Antibody Fv design against Group-specific protein

The target is Group-specific protein: MYSTLQYFFKAYCTLSVHEEEIAEAMKEFLEQEEQENIQNLQEELLHICEDEAWEEGCVLAAKYGNRIWSLEETKNHLEIFMQLLHTKKA

The starting Fv, numbered sequentially along each chain: VH: QVQLVQSGAEVKKPGASVKVSCKGSGYDISAKMIHWVRQAPGQRLEWIGEILPLYNEPKYNQKFKGRVTLTVDISASTAYMELSSLRSEDTAVYYCARNKDIDILDIWGQGTLVTVSS VL: DVVMTQSPLSLPVTPGEPASISCRSSQSLLYVSGFYALNWYLQKPGQSPQLLIYGASHRFSGVPDRFSGSGSGTDFTLKISRVEAEDVGVYYCMQGVQSPLTFGQGTKVEIK

Predicted structure:
Amino acid sequence: MYSTLQYFFKAYCTLSVHEEEIAEAMKEFLEQEEQENIQNLQEELLHICEDEAWEEGCVLAAKYGNRIWSLEETKNHLEIFMQLLHTKKA
Amino acid sequence: QVQLVQSGAEVKKPGASVKVSCKGSGYDISAKMIHWVRQAPGQRLEWIGEILPLYNEPKYNQKFKGRVTLTVDISASTAYMELSSLRSEDTAVYYCARNKDIDILDIWGQGTLVTVSS
Amino acid sequence: DVVMTQSPLSLPVTPGEPASISCRSSQSLLYVSGFYALNWYLQKPGQSPQLLIYGASHRFSGVPDRFSGSGSGTDFTLKISRVEAEDVGVYYCMQGVQSPLTFGQGTKVEIK
């Protein structure tokens, strides 16, 4: 369902990544991944936001990112991800 | 309830600086960008810049780069916009606004009138 | 900078009648497939702007269903199916695809 977000948690949110570093992990994703993966993640995050499917984000963070987030924490992190991934040309 | 409350109106002389505050309540200010937008009399809304509080990372409209500084005090839940070297054309109402996620400004402050006159 | 052009700039309306406001951008506002970074705001007299429509067509929470947005690419429209007295004010479109964020000139809707 949210395969790119799953991949992000699995590949970028390892046990050595502290909570205060998760936004930086998203910046690393933006720098290192191909445009297709970036767009796929942007679309997945938009779908989660529109459907208010924050509980699915909690499950992904726990299962693939080794993190227990409340619904509110999940919403906050995913919204930061959307803001970081929203690339505006200068 | 979610709201942004700004500091009061200011009267300044050309060449001075002004610092406008924007206090957020009812949500985690660190999680959402704050944008600053101004409106001169009879003019359209004009974007000044944005800041992501968690990282204290400002971005500016090039028109204002060098004169504007955006900062955040997370512990006080307050964002600040400082504009220096004021000119009469800087007379405007200055707004802060919260970014919902992708530059969707869902909550706005009440505005702060800054008047620059000799 | 992306130039946003609204028309008309002044729109006197009779209560109960429809209103339509056009917004045109100097380049595509496509953010991702199926989503345009085009938002509509209403600034009522003496108030700060308030969000009406985001993503060209998504009504923000609490906004009456007489407001609707449409469009794609560079051409967007805000419609009010039946104007009410509380709808008076200045309507602005805004693009969020490119820095700096830019607004249209505003359309002043007033009761005639």

All structures and binding effects here are computed rather than measured, so they may be mistaken.

What does VL H58→Y do in CDR-L2? Predicted binding is about the same, so the starting Fv remains the template, the best design so far and the basis for the next. Either ring only grazes target E50. Elsewhere, VH Y55 loses a hydrogen bond to the backbone of target A23 and VL Q98 leaves target K89, at no evident cost.

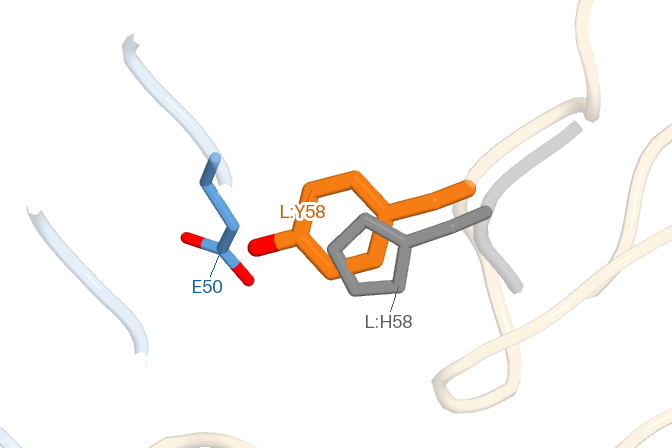
VL H58→Y beside target E50, with the old side chain in gray, the new one in orange and target residues in blue. Throughout, dashed lines are the polar contacts of just the one model drawn; a bond that most other predictions lack is treated as absent in the text.

How does VH D103→F in CDR-H3 fare? It is predicted to destabilize the complex severely. The aspartate lies against target H86 and K88, forming a hydrogen bond with the first and a salt bridge with the second. Phenylalanine can form neither bond, which probably explains why this design cannot be placed reliably on the target.

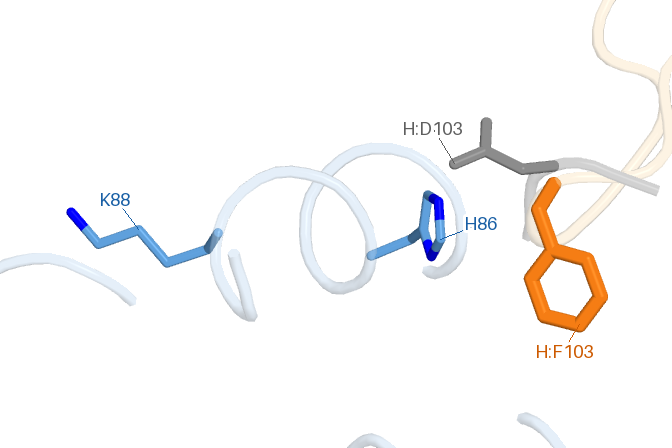
VH D103→F with target H86 and K88.

What comes of adding a hydroxyl in CDR-L1 with VL F35→Y? The replacement is predicted to strengthen binding, and this design becomes the template. Both rings rest on target L46, so the contacts do not show why. Tyrosine may keep that hydrophobic packing while offering a polar tip to the nearby target E50.

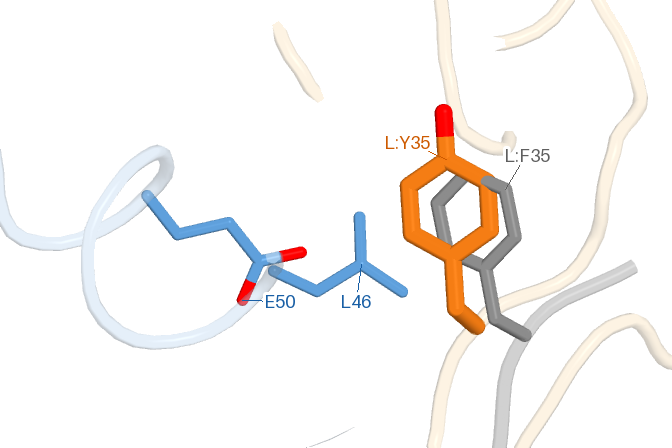
VL F35→Y with target L46 and E50.

In the same loop, what is the effect of VL Y31→H? The predicted effect is strongly negative. The tyrosine hydrogen-bonds to target Q42 and presses against both Q42 and H86, whereas the histidine design has no dependable binding geometry. A smaller, more polar ring may be unable to span the same surface.

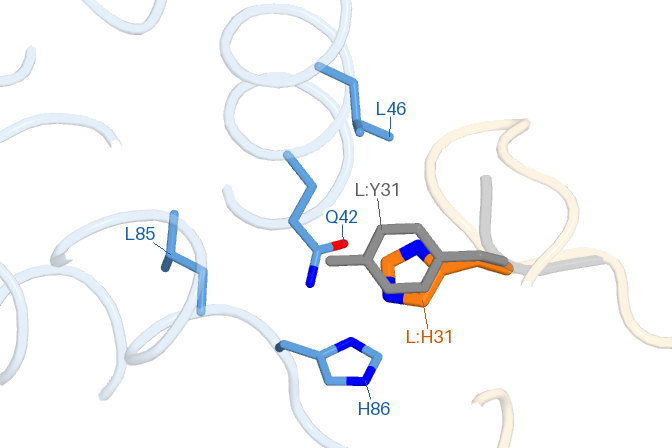
VL Y31→H, laid onto the template's pose, with target Q42, L46, L85 and H86.

What happens with VH I102→S in CDR-H3? This design underperforms the template in silico by a wide margin. Isoleucine sits against target M82 and H86, and with serine the arrangement of the complex becomes uncertain. The short polar side chain presumably gives up hydrophobic packing that holds the loop on the target.

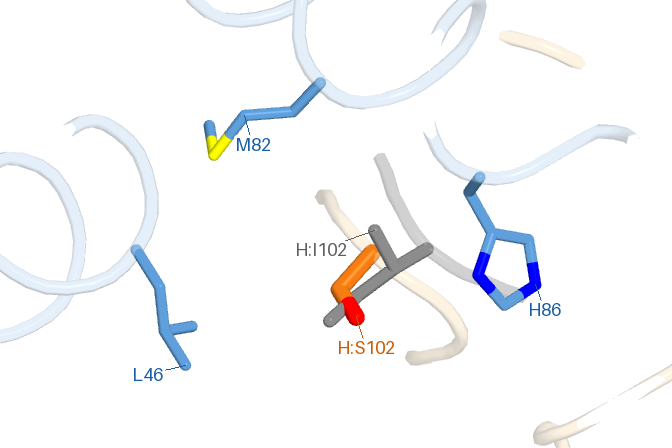
VH I102→S with target L46, M82 and H86.

And what about VH I102→L, which exchanges one isomer for another? It too is predicted to weaken binding greatly. No trustworthy pose emerges to show whether the contacts with target M82 and H86 survive. Leucine matches isoleucine in size and hydrophobicity but branches one carbon farther from the backbone, so this position seems to depend on shape as well as nonpolar character.

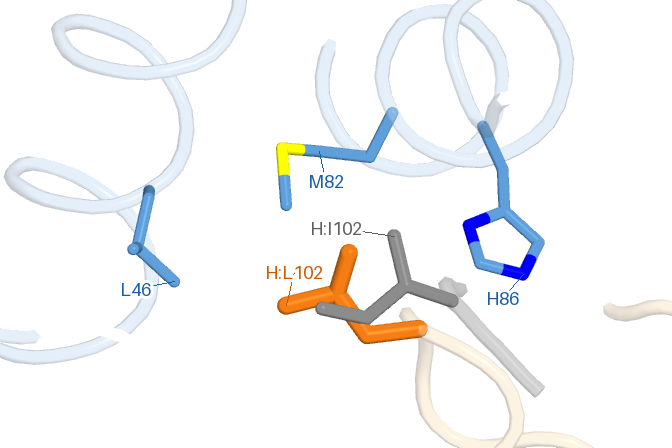
VH I102→L with target L46, M82 and H86.

How does the complex respond to VL A37→L in CDR-L1? The replacement is predicted to stabilize it substantially, and it joins VL Y35 in the template. Alanine makes no lasting contact with the target, while leucine reaches target H86, probably filling space beside a histidine that both chains already touch. CDR-L3 adjusts too: VL Q98 moves from target K89 to A90, and the backbone hydrogen bond of VL S99 shifts from target K89 to K88.

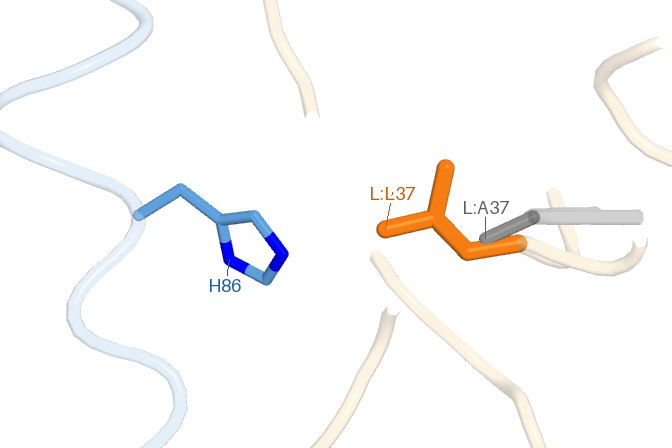
VL A37→L with target H86.

With that leucine in place, what does VL Y31→H do now? Again it is predicted to weaken binding sharply. In this template the tyrosine lies across target Q42, L46 and H86, and histidine leaves the pose unresolved. The tyrosine no longer shows its hydrogen bond to target Q42, which suggests that its value comes mainly from the packing of its ring.

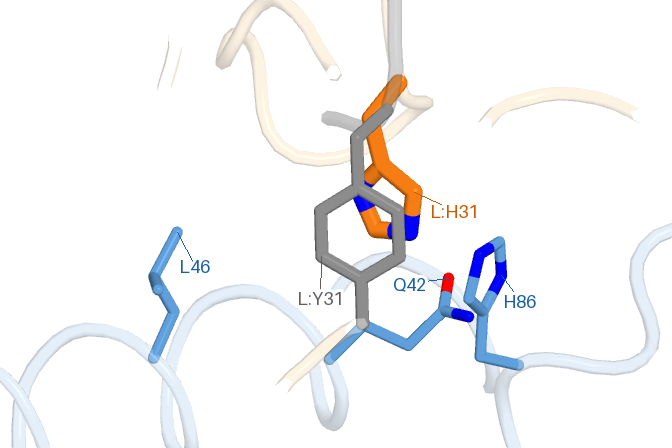
VL Y31→H, overlaid on the template's pose, with target Q42, L46 and H86.

Where does VL Y35→I leave the design? It falls far behind the template in silico. Isoleucine still meets target L46, as tyrosine does, and contacts even appear between VL V32 and target Q42 and between VL S33 and target E43. These changes do not account for the loss, though a broad aromatic ring may cover this part of the helix better than a short branched chain.

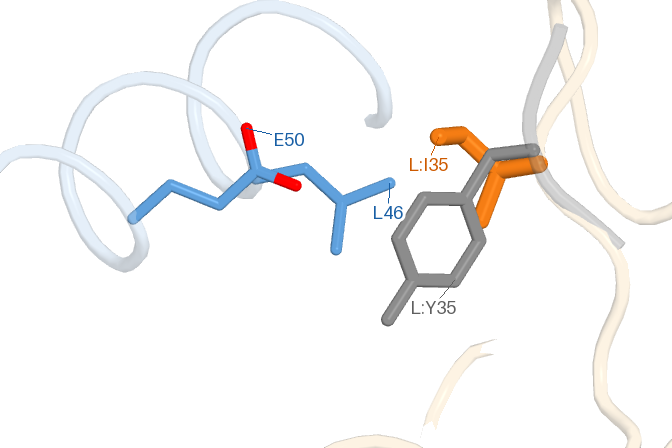
VL Y35→I with target L46 and E50.

What follows from VH D101→F in CDR-H3? The predicted effect is neutral, and the template keeps its aspartate. That residue touches target M82 but sits close to the like charge of target E79. Phenylalanine removes the charge, keeps the packing and also reaches target C49. This looks favorable, and the contacts leave the lack of a gain unexplained.

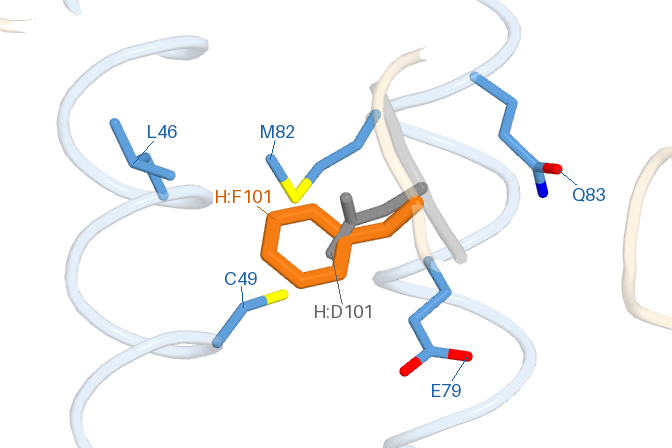
VH D101→F with target L46, C49, E79, M82 and Q83.

One position earlier, how does VH K100→L compare? It is predicted to destabilize the complex. Lysine only skims target C49 and E79, and leucine skims E79 alone. The larger changes are indirect: VH A31 and M33 lose their backbone hydrogen bonds to target Q83, and VH D101 trades target M82 for C49. The lysine may help position the VH loops, and its charge may suit this acidic neighborhood.

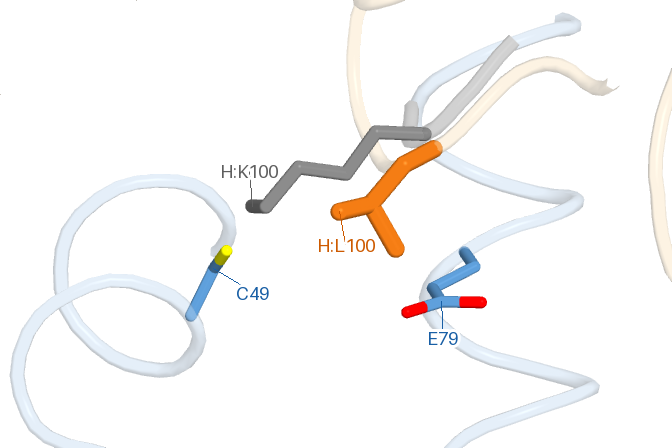
VH K100→L with target C49 and E79.

Over in CDR-H2, what does VH Y55→V bring? The predicted effect is positive, and the valine is carried forward into the template. Tyrosine leans on target A23, whereas valine only brushes target A23 and L84. Its neighbors gain contacts, however, with VH L52 settling against target Q83 and VH L54 against target I80. Removing the bulky ring plausibly lets the rest of the loop sit closer to the helix.

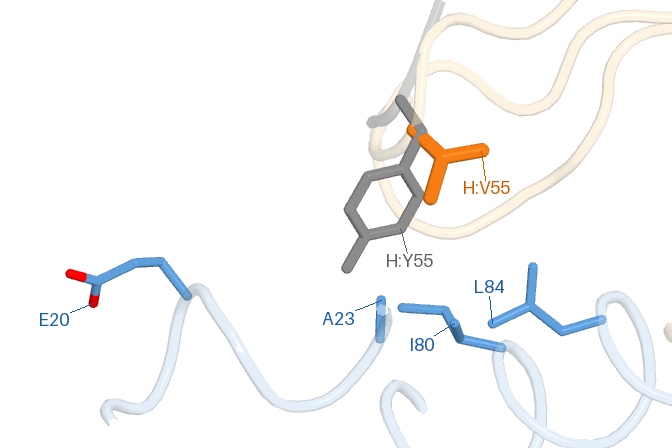
VH Y55→V with target E20, A23, I80 and L84.

What if an aliphatic side chain enters CDR-L1 through VL Y31→L? The design underperforms heavily in silico. The tyrosine's packing across target Q42, L46 and H86 gives way to a complex that cannot be modelled with confidence. Since neither histidine nor leucine substitutes for it, the position appears to need a large aromatic ring.

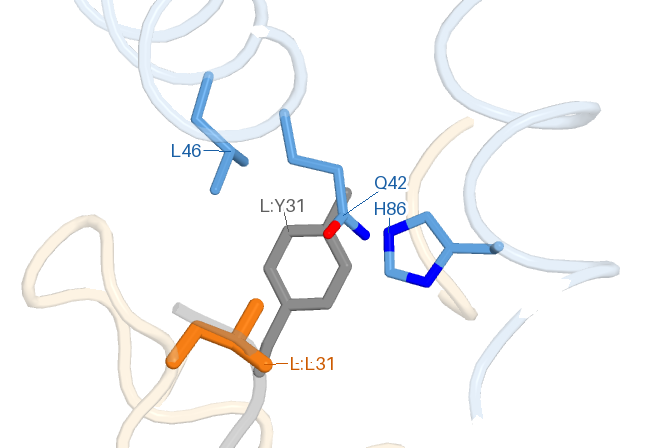
VL Y31→L with target Q42, L46 and H86.

How does a new negative charge in CDR-L3, from VL V97→E, play out? Predicted binding is essentially unchanged, and the template stays as it is. Valine and glutamate alike make only glancing contact with target H86 and K88. No salt bridge appears, so simply placing an acid near a lysine does not ensure that they pair.

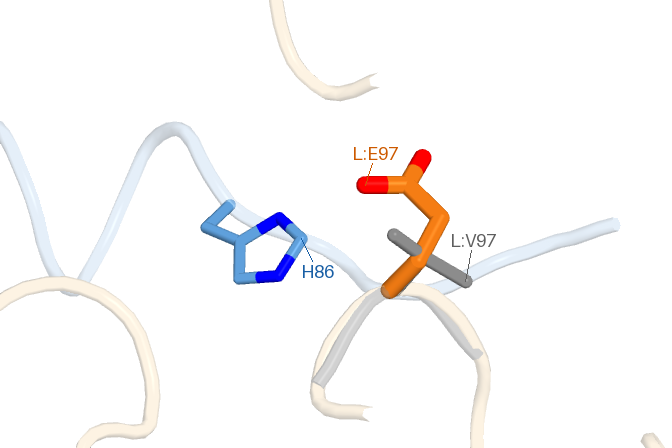
VL V97→E with target H86.

Back in CDR-H3, what is the result of VH D101→T? It performs about level with the template in silico and is not adopted. Threonine keeps the contact with target M82 and rests against target E79, where aspartate brings a like charge. With aspartate, phenylalanine and threonine all faring similarly, this position looks tolerant in both size and charge.

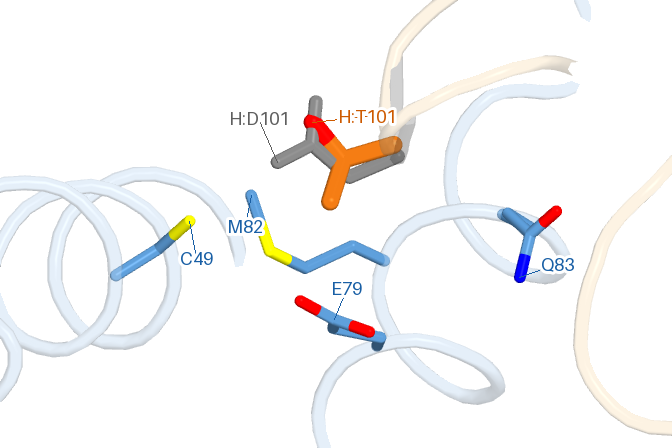
VH D101→T with target C49, E79, M82 and Q83.

What does VH E57→W do in CDR-H2? It is predicted to weaken binding by a large amount. Glutamate forms a salt bridge with target K27, which tryptophan exchanges for packing against target K27 and L84. VH A31 also loses target N76 and VH L52 loses target Q83, although VH K32 moves clear of the like charge on target K75. The new packing apparently cannot repay the lost charge pair and the disturbance around it.

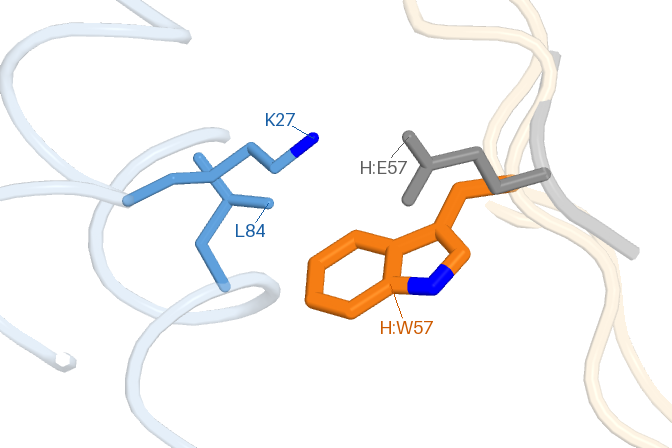
VH E57→W with target K27 and L84.

In the same loop, how does VH L52→G turn out? The predicted effect is negative. Leucine lies against target Q83 and L84, while glycine holds no steady contact. VH M33 stops packing against target Q83, and VH A31 against target N76. VH K100 gains a salt bridge with target E79, and VH K59 gains a hydrogen bond to the backbone of target T87 while nearing the like charge of target K88. The lost packing, perhaps with a more flexible loop, seems to outweigh the new bonds.

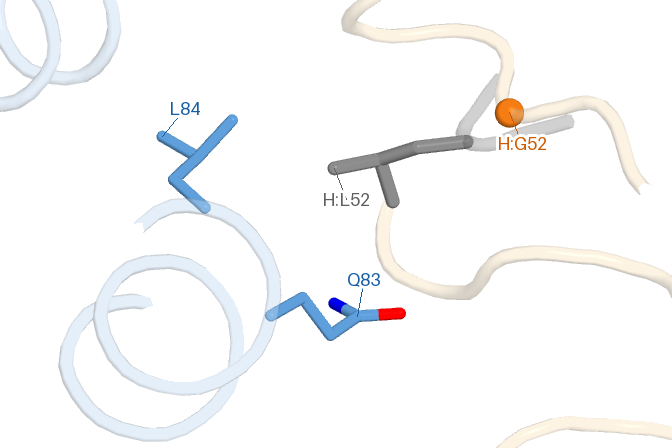
VH L52→G with target Q83 and L84.

The best design overall carries VH Y55→V + VL F35→Y + VL A37→L and is predicted to bind far more strongly than the start: VH: QVQLVQSGAEVKKPGASVKVSCKGSGYDISAKMIHWVRQAPGQRLEWIGEILPLVNEPKYNQKFKGRVTLTVDISASTAYMELSSLRSEDTAVYYCARNKDIDILDIWGQGTLVTVSS VL: DVVMTQSPLSLPVTPGEPASISCRSSQSLLYVSGYYLLNWYLQKPGQSPQLLIYGASHRFSGVPDRFSGSGSGTDFTLKISRVEAEDVGVYYCMQGVQSPLTFGQGTKVEIK

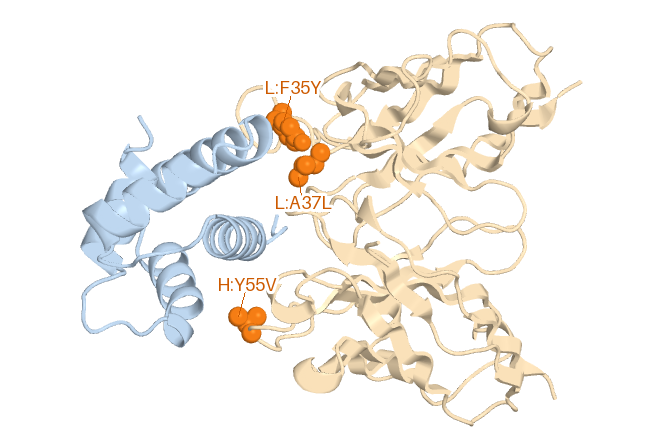
The whole final complex, with the target in pale blue, the binder in pale orange and the side chains that differ from the start as orange spheres.

The predictions favor a binder that surrounds target H86 and K88. VH D103 supplies an acid that bonds to both, VH I102 a specifically shaped hydrophobic side chain against target M82 and H86, and VL L37 the nonpolar reach that alanine lacks. Untested contacts round out this site: the backbone of VL G96 bonds to target H86, while VH E50, VL S99 and VL L101 engage target K88. Along the helix bearing target Q42 and L46, large aromatic rings are preferred, with tyrosine the best of those tried at both VL 31 and VL 35.

On the VH side, the predictions favor glutamate at 57 to pair with target K27, leucine at 52 against target Q83 and L84, and a compact valine at 55. They also favor keeping VH K100, along with the backbone hydrogen bonds from VH A31 and M33 to target Q83. VH 101, VL 58 and VL 97 tolerate the replacements tried without benefiting from them. The changes to avoid, with the largest predicted costs to binding, are exchanging the salt-bridging acids for bulky aromatics, shrinking the CDR-L1 tyrosines to histidine or aliphatic side chains, and altering VH I102, even to leucine.